The binder covers a patch of the target built from helices and loops, greasy in the middle and dotted with acidic side chains. The target is a YgjP-like metallopeptidase domain-containing protein from Pseudomonadota, and the binder is a small helical protein of 86 residues. Both the structures and the binding outcomes here are computed: each variant is judged by how convincing a structure prediction model finds its interface, and nothing is measured.

Target sequence: MPHRIKGDSTRLRGVVAKRDGVVIVPGGAEHLPRRLADFLKAEARREIGQRAAAKSAELGRPIAAVTLRDTRTRWGSCNAKGRIAFSWRLILAPEFVLDYVVAHEVAHLAELNHGPRFWKLCAGLTNSDIKTARAWLKRHGGELHAYG

Starting binder sequence: MLTLKGLKIFAKGLDLSNPKERSIIFELVEIKFENYEVKNDPELVKKYIKSHKKREKQIKNNPKISKEEVKEELEYIFDILEELEQ

The two are predicted to dock like this:
Amino acid sequence: MPHRIKGDSTRLRGVVAKRDGVVIVPGGAEHLPRRLADFLKAEARREIGQRAAAKSAELGRPIAAVTLRDTRTRWGSCNAKGRIAFSWRLILAPEFVLDYVVAHEVAHLAELNHGPRFWKLCAGLTNSDIKTARAWLKRHGGELHAYG
Amino acid sequence: MLTLKGLKIFAKGLDLSNPKERSIIFELVEIKFENYEVKNDPELVKKYIKSHKKREKQIKNNPKISKEEVKEELEYIFDILEELEQ
Repeated sequence: MPHRIKGDSTRLRGVVAKRDGVVIVPGGAEHLPRRLADFLKAEARREIGQRAAAKSAELGRPIAAVTLRDTRTRWGSCNAKGRIAFSWRLILAPEFVLDYVVAHEVAHLAELNHGPRFWKLCAGLTNSDIKTARAWLKRHGGELHAYG
Repeated sequence: MLTLKGLKIFAKGLDLSNPKERSIIFELVEIKFENYEVKNDPELVKKYIKSHKKREKQIKNNPKISKEEVKEELEYIFDILEELEQ
């Protein structure tokens, strides 16, 4: 657990935030890593969910479920039943990288194999430069997996 | 991609008199700036990141700094990020 921040004995109130309004309550120090993770997961669910839904509609293929995971080896996955999973740590990546990963997994709703048809679908679902996004993930993926 | 709106909401829930909570929000801000460096003018973004890191170190490690001063610095940083997003 070398990257975890452990709270101290200081007592703080939890954080409450509303979508269109702000109600702020200070949180306790002993829960700081949990509140950070909860914030990141909430942001990831919103950003990934919006993009996945939009790309699914564009592709004309339904998503059975979207799940967030705390994985250290994969950014996303899609099974034959249309259940897609993403690492919530993806929220820490630049927009063009996040958009590419979502497009990649949504394209699997129509093409399971990484053949030419898959890459054509994926390129149509994102404005991201796929080569650049993949290079970024290769270069920085370890840093994101270690965060927290 | 972390959003500026999300960071502002998260920051309002922090106790900025607590050095650990200050460290976390400034870390997230650093990540946000690094995301811009990849996409925007790298030299301009580097200048802002360098200036921010110097101020962040002064703020994080100063036991006498008031939470009002930390809040003012954070608001300045959010203004910069808002301009970069435009």

On the target, Leu36, Phe39, Ile91, Leu92, Phe96 and Trp136 offer hydrophobic surface. Glu43, Glu47, Glu95 and Glu143 bring negative charge, and Arg35 brings positive charge. The starting binder meets this patch with its first loop and two helices. Its Met1 and Leu2 pair backbone to backbone with the target loop around Ile91, Leu7, Phe10 and Leu28 cover Phe39, and Glu21 forms a salt bridge with Arg35. This design is the first incumbent.

## Leu2 and Lys20

Is predicted binding better after Leu2Ser and Lys20Glu, or not?

Not. It is predicted to be worse, and the incumbent stays. In the incumbent, Leu2 sits in the first loop, against the target's Ile91 and Leu92, while Lys20, on helix 2, only grazes Leu32. The variant's pose is too uncertain to show new contacts. Small, polar serine probably covers the greasy pair less well, though the two changes are not separated.

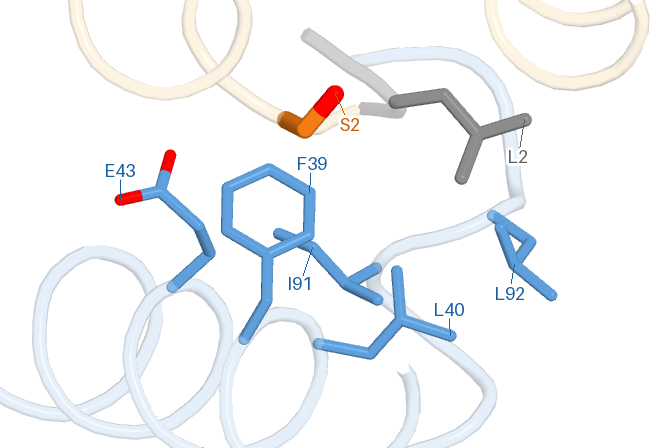
Leu2Ser in close-up, old side chain gray, new one orange and target residues blue, including Ile91 and Leu92. Here and below, any dashes link polar atoms that lie close in one sampled model; the discussion ignores those that don't recur across predictions.

## Met1, Phe10 and Asp15

Could you let me know whether Met1Lys, Phe10Met and Asp15Ser together are predicted to improve or spoil binding?

They are predicted to spoil it, by a large margin, so none is kept. Met1 lies along the target's Glu95 and pairs with Ile91 and Ala93 through its backbone. Phe10, on helix 1, covers Leu36 and Phe39, and Asp15 has no steady contact. The model settles on no reliable new pose. One plausible cost is the loss of Phe10's aromatic ring; lysine's charge near Glu95 does not rescue the set.

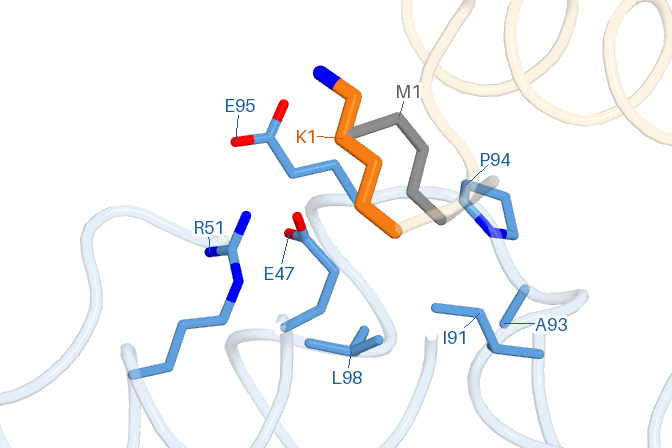
Met1Lys, with the variant laid onto the earlier design's pose, near target residues Glu47, Ile91 and Glu95.

## Lys12 and Gly13

Is this binder predicted to be a worse binder after Lys12Arg and Gly13Pro than the incumbent is?

Yes, it is predicted to bind far worse, and the incumbent stays. Neither residue does much at the interface: Lys12 has no steady contact and Gly13 only brushes the target's Arg35. Lost contacts therefore don't explain the size of the drop. Both sit on helix 1, and proline often disturbs a helix, so the binder's own shape may suffer.

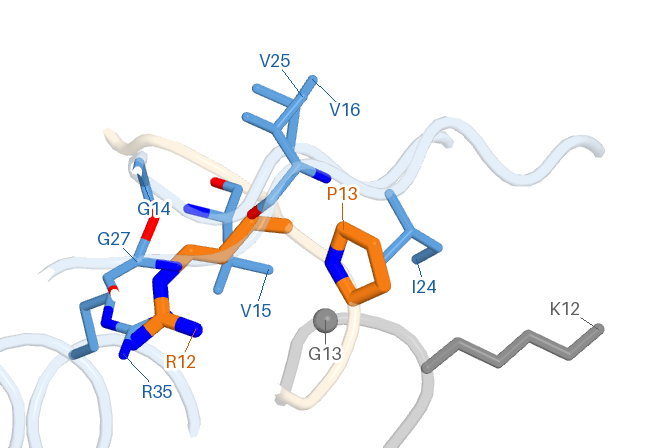
Gly13Pro and Lys12Arg, with the variant laid onto the earlier design's pose, near target residues Arg13, Ile24 and Arg35.

## Leu7, Leu28 and Val38

How do Leu7Lys, Leu28Ile and Val38Leu alter the way the binder is predicted to recognise the target?

Predicted recognition worsens greatly, and the changes are dropped. In the incumbent, Leu7 rests on the target's Phe39, Leu28 on Leu36 and Phe39, and Val38 on Phe96 and Trp136. No dependable pose shows what replaces them. Leu7Lys puts a charge where a greasy side chain met an aromatic ring, which may be the main cost, but the other two changes could contribute.

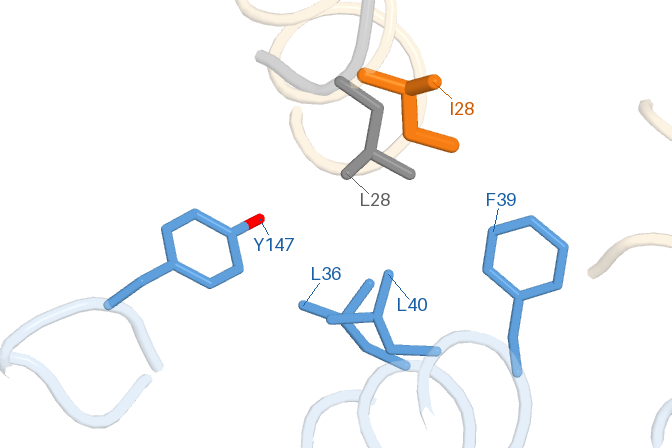
Leu28Ile, with the variant laid onto the earlier design's pose, near target residues Leu36, Phe39 and Leu40.

## Ile24 and Asn35

Is predicted binding better after Ile24Phe and Asn35Phe, or not?

Not better; it is predicted to be about the same, so the incumbent stays. Ile24 touches the target's Leu32 and Leu36, whereas Phe24 moves to Pro33 and Arg35. Asn35 hydrogen-bonds to the backbone of Leu92 and touches Pro94, whereas Phe35 lies against Trp136, His140 and Leu144. The pose shifts, and Leu2's packing and Thr3's hydrogen bond to Glu43 disappear. New aromatic contact probably offsets those losses.

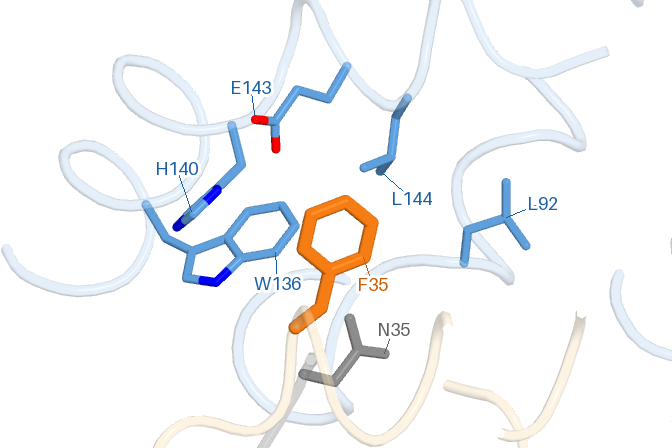
Asn35Phe, with the old binder laid onto the new pose, near target residues Trp136, His140 and Leu144.

## Leu7 and Asp15

Could you say whether Leu7Arg with Asp15Asn is predicted to improve or spoil binding?

It is predicted to spoil it badly, and neither change is kept. Leu7 covers the target's Phe39 in the incumbent, while Asp15 has no steady contact. The new arrangement can't be read with confidence. Arginine, like lysine in the earlier variant, is a charged replacement for a greasy contact, which probably suits this spot poorly.

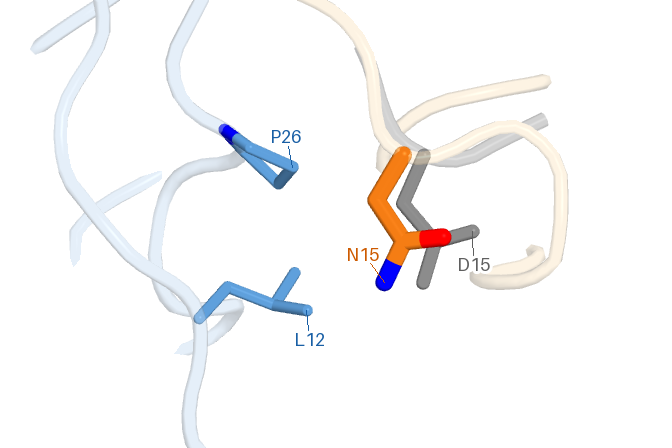
Asp15Asn, with the variant laid onto the earlier design's pose, near target residues Leu12 and Pro26.

## Lys12, Glu21 and Ile24

Is this binder predicted to be a worse binder after Lys12Gly, Glu21Lys and Ile24Val than the incumbent is?

Yes, far worse by prediction, and the incumbent stays. Glu21 forms a salt bridge with the target's Arg35 and touches Leu32. Ile24 covers Leu32 and Leu36, and Lys12 has no steady contact. The variant's contacts remain unclear. Glu21Lys sets positive charge against Arg35, a likely cost, though the smaller valine and the flexible glycine may matter too.

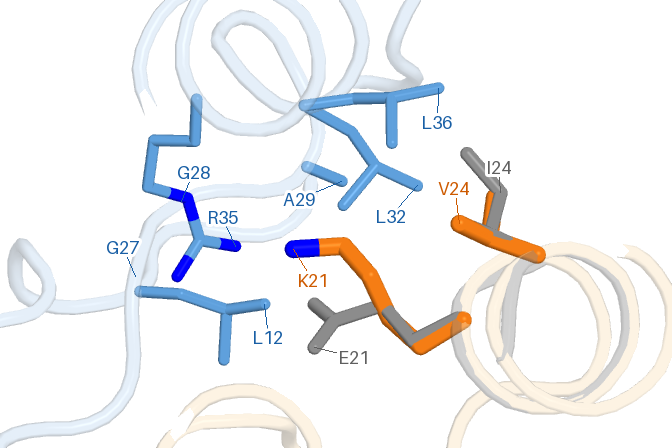
Ile24Val and Glu21Lys, with the variant laid onto the earlier design's pose, near target residues Leu32, Arg35 and Leu36.

## Leu2, Leu14 and Glu21

How do Leu2Met, Leu14Met and Glu21Lys alter the way the binder is predicted to recognise the target?

Predicted recognition worsens greatly, so the changes go no further. Leu2 lies on Ile91 and Leu92 of the target, Leu14 scarcely meets Leu32, and Glu21 pairs with Arg35. The model offers no trustworthy replacement contacts. Both methionines stay hydrophobic, so the reversed charge at position 21 is the more likely problem, but the set doesn't isolate it.

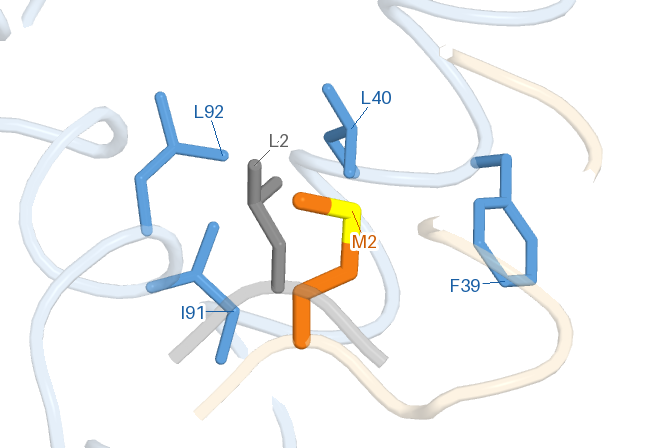
Leu2Met in close-up, near target residues Phe39, Ile91 and Leu92.

## Leu7, Lys20 and Leu28

Is predicted binding better after Leu7Glu, Lys20Arg and Leu28Ala, or not?

Not. It is predicted to be far worse, and the incumbent stays. Leu7 and Leu28 both cover the target's Phe39, with Leu28 also reaching Leu36; Lys20 has only a faint contact with Leu32. The new pose is unreliable. Charged glutamate and small alanine probably strip greasy cover from Phe39, and their separate shares are unknown.

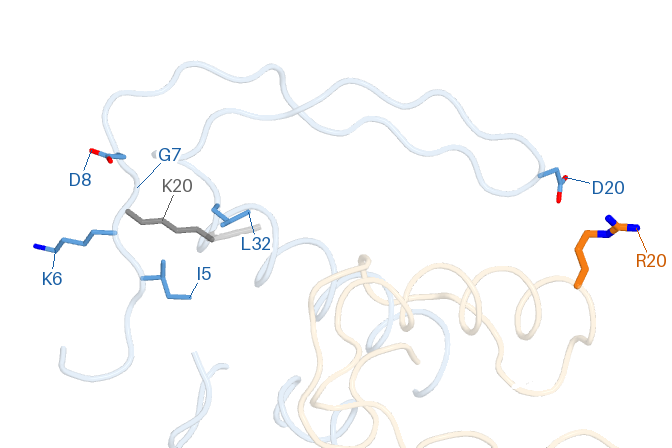
Lys20Arg, with the variant laid onto the earlier design's pose, near target residues Lys6, Asp8 and Leu32.

## Phe10 and Lys12

Could you let me know whether Phe10Ala with Lys12Arg is predicted to improve or spoil binding?

It is predicted to spoil it by a large margin, and neither change is carried forward. Phe10 covers the target's Leu36 and Phe39, while Lys12 makes no steady contact. No clear picture of the variant's interface emerges. Alanine is much smaller than phenylalanine, so it probably leaves part of that greasy surface bare.

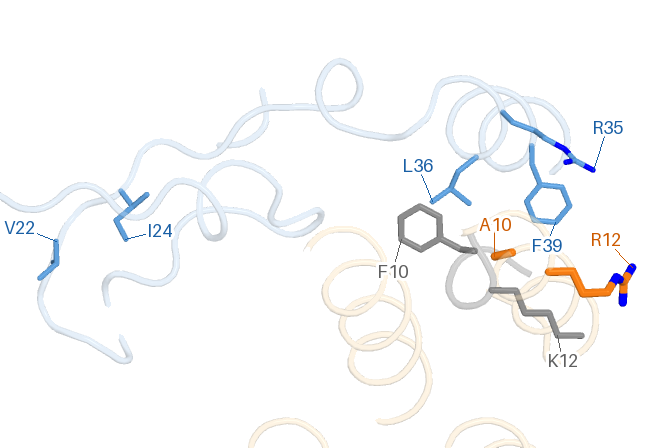
Phe10Ala and Lys12Arg in close-up, near target residues Arg35, Leu36 and Phe39.

## Phe10 and Lys20

Is this binder predicted to be a worse binder after Phe10Met and Lys20Arg than the incumbent is?

Yes, it is predicted to bind far worse, and the incumbent stays. Phe10 again gives up its place on Leu36 and Phe39 of the target, while Lys20Arg keeps its positive charge at the edge near Leu32. The resulting contacts are uncertain. Methionine is greasy but not aromatic, so the ring itself may matter at position 10.

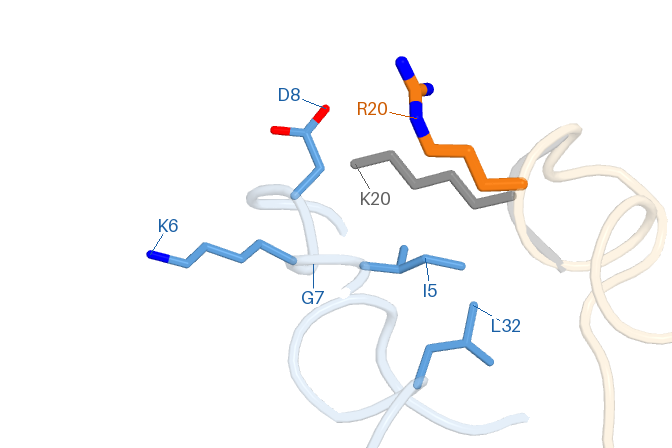
Lys20Arg, with the variant laid onto the earlier design's pose, near target residues Lys6, Asp8 and Leu32.

## Thr3 and Asn35

How do Thr3Asp and Asn35Glu alter the way the binder is predicted to recognise the target?

Predicted recognition worsens greatly, and both changes are dropped. Thr3 hydrogen-bonds to the target's Glu43, and Asn35 to the backbone of Leu92. What follows the swap can't be seen reliably. Each change adds negative charge close to acidic target residues, Glu43 in one case and Glu95 in the other, so repulsion is a reasonable suspect.

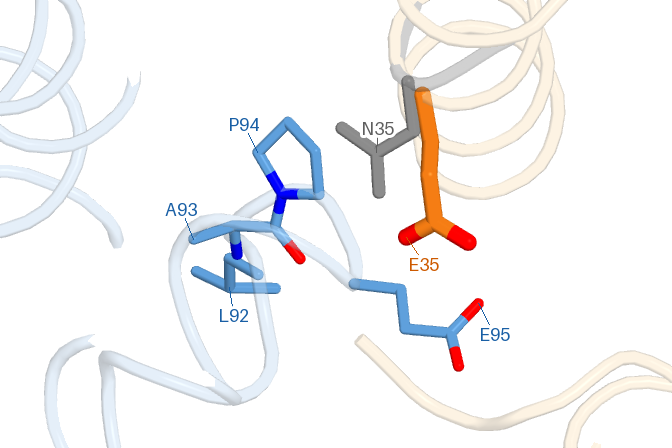
Asn35Glu, with the variant laid onto the earlier design's pose, near target residues Leu92, Pro94 and Glu95.

## Lys20 and Leu28

Is predicted binding better after Lys20Phe and Leu28Phe, or not?

Not. It is predicted to be far worse, so the incumbent stays. Lys20 hardly meets the target's Leu32, whereas Leu28 sits on Leu36 and Phe39. The model isn't sure where either new ring goes. Phenylalanine is bulkier than leucine and may not fit at position 28, though the pairing leaves Lys20Phe equally open to blame.

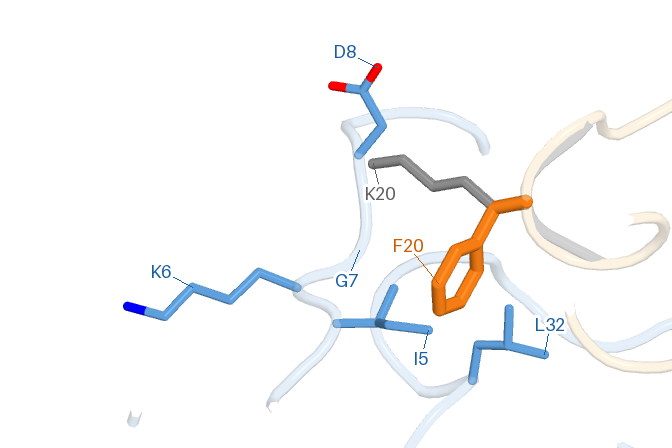
Lys20Phe, with the variant laid onto the earlier design's pose, near target residues Ile5, Lys6 and Leu32.

## Val38 and Lys39

Could you say whether Val38Tyr with Lys39Glu is predicted to improve or spoil binding?

It is predicted to improve it, and both changes are carried forward in a new incumbent. Tyr38 keeps Val38's partners on the target, Phe96 and Trp136, with a larger aromatic side chain that probably covers them better. Lys39 gives up its salt bridge with Glu95. Glu39 instead touches Pro94 and Phe96 and hydrogen-bonds to Glu95's backbone, despite the like charge nearby. The pose shifts, costing Thr3 its hydrogen bond to Glu43 and Glu27 its own to Tyr147.

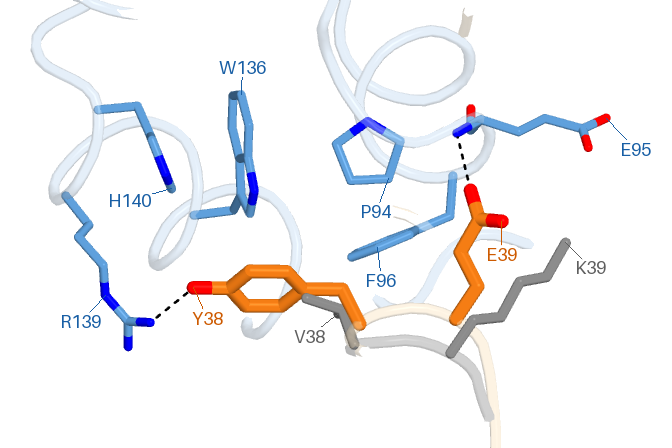
Val38Tyr and Lys39Glu in close-up, near target residues Glu95, Phe96 and Trp136.

## Leu7 and Glu27

Is this binder predicted to be a worse binder after Leu7Trp and Glu27Met than the incumbent is?

Yes, far worse by prediction, and the incumbent stays. In the shifted pose, Leu7 just reaches the target's Phe39 and Glu27 lies against Leu12. The variant's own pose is in doubt. Both replacements are hydrophobic, so lost greasiness doesn't explain the result; tryptophan's bulk may be too much for position 7.

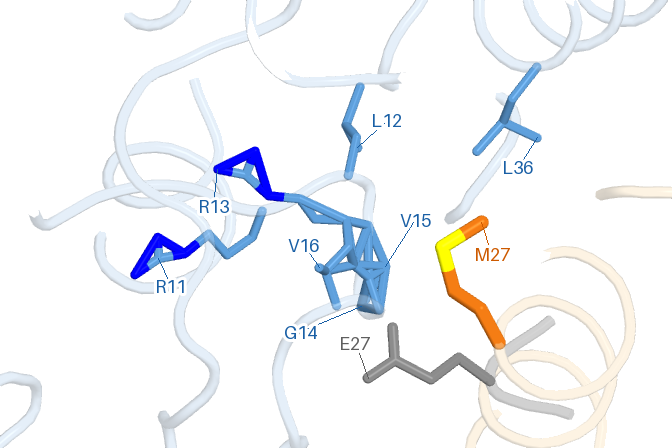
Glu27Met in close-up, near target residues Arg11, Leu12 and Leu36.

## Ile24, Glu56 and Asp79

How do Ile24Gln, Glu56Arg and Asp79Asn alter the way the binder is predicted to recognise the target?

Predicted recognition improves, and all three changes join the incumbent. Ile24 touches the target's Leu36; Gln24 keeps that contact and adds Pro33. Residues 56 and 79, on helices 3 and 4, have no steady contact before or after. Phe10 also gains contact with Arg35. A polar side chain seems tolerable at this edge, but the gain can't be assigned to it alone.

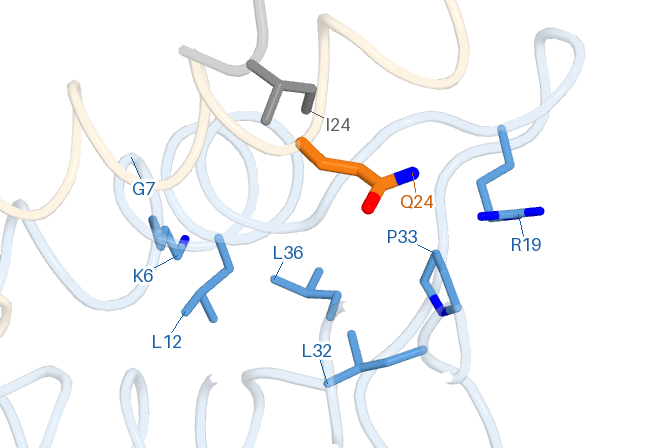
Ile24Gln in close-up, near target residues Leu32, Pro33 and Leu36.

## Glu34 and Asn35

Is predicted binding better after Glu34Ala and Asn35Met, or not?

Not. It is predicted to be worse, and the incumbent stays. Glu34 has a salt bridge with the target's Arg11, and Ala34 touches nothing steadily. Met35 stays on Pro94 and adds Ala93, but Asn35's hydrogen bond to the backbone of Leu92 is gone. Glu27 regains its hydrogen bond to Tyr147. The lost polar contacts probably outweigh these gains.

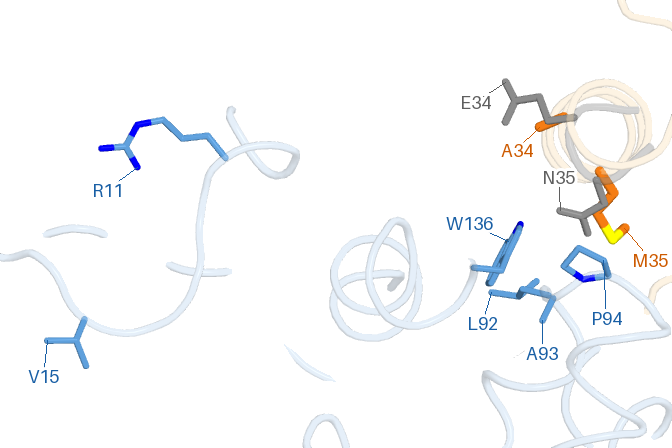
Asn35Met and Glu34Ala in close-up, near target residues Arg11, Leu92 and Pro94.

## Thr3 and Glu34

Could you let me know whether Thr3His with Glu34Lys is predicted to improve or spoil binding?

It is predicted to improve it, and both changes are carried forward. Thr3 by now scarcely meets the target's Glu43, Arg46 and Glu47, while His3 touches Glu47 and hydrogen-bonds to it. Glu34 trades its salt bridge with Arg11 for one between Lys34 and Glu143. Placing a polar and a positive side chain beside acidic residues probably helps, though their shares are unknown.

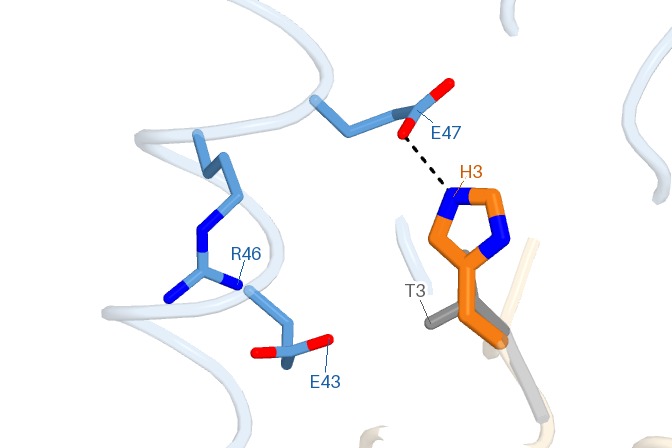
Thr3His in close-up, near target residues Glu43, Arg46 and Glu47.

This last incumbent is the best design overall, predicted to bind far better than the starting one. It carries Thr3His, Ile24Gln, Glu34Lys, Val38Tyr, Lys39Glu, Glu56Arg and Asp79Asn.

Final binder sequence: MLHLKGLKIFAKGLDLSNPKERSQIFELVEIKFKNYEYENDPELVKKYIKSHKKRRKQIKNNPKISKEEVKEELEYIFNILEELEQ

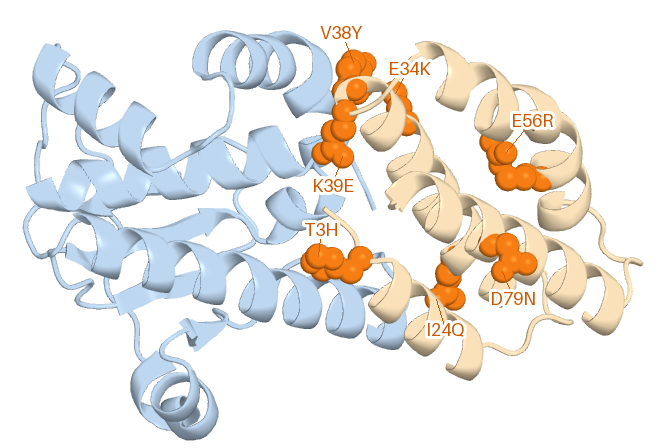
The whole final complex, target pale blue and binder pale orange, with the side chains that differ from the start as orange spheres.

## What this target wants from a binder

The predictions favor a greasy core on helices 1 and 2. Binder positions 7 and 28 face the target's Phe39 and keep leucine: every replacement tried there, whether charged, smaller or bulkier, comes with a large predicted loss. Position 10 favors phenylalanine over methionine or alanine. All these changes came in company, so the pattern is suggestive rather than proven.

Around that core, the predictions favor matching the target's charges. Glutamate at position 21 suits Arg35, and both sets containing lysine there fall far behind. Histidine at 3 and lysine at 34 sit well beside Glu47 and Glu143, whereas the set with aspartate at 3 does poorly. Charge isn't everything, since Glu39 belongs to an improved design despite lying near Glu95.

At position 38, a large aromatic side chain suits Phe96 and Trp136. At 35, asparagine's hydrogen bond to Leu92's backbone is worth keeping: phenylalanine only breaks even, and the sets with methionine or glutamate lose. Position 24 is more forgiving, accepting glutamine. In the first loop, leucine at 2 remains the safest choice.

Finally, avoid proline within helix 1, and don't assume that residues without contacts are free to change. Some sets that include them fall a long way, for reasons the contacts alone don't reveal.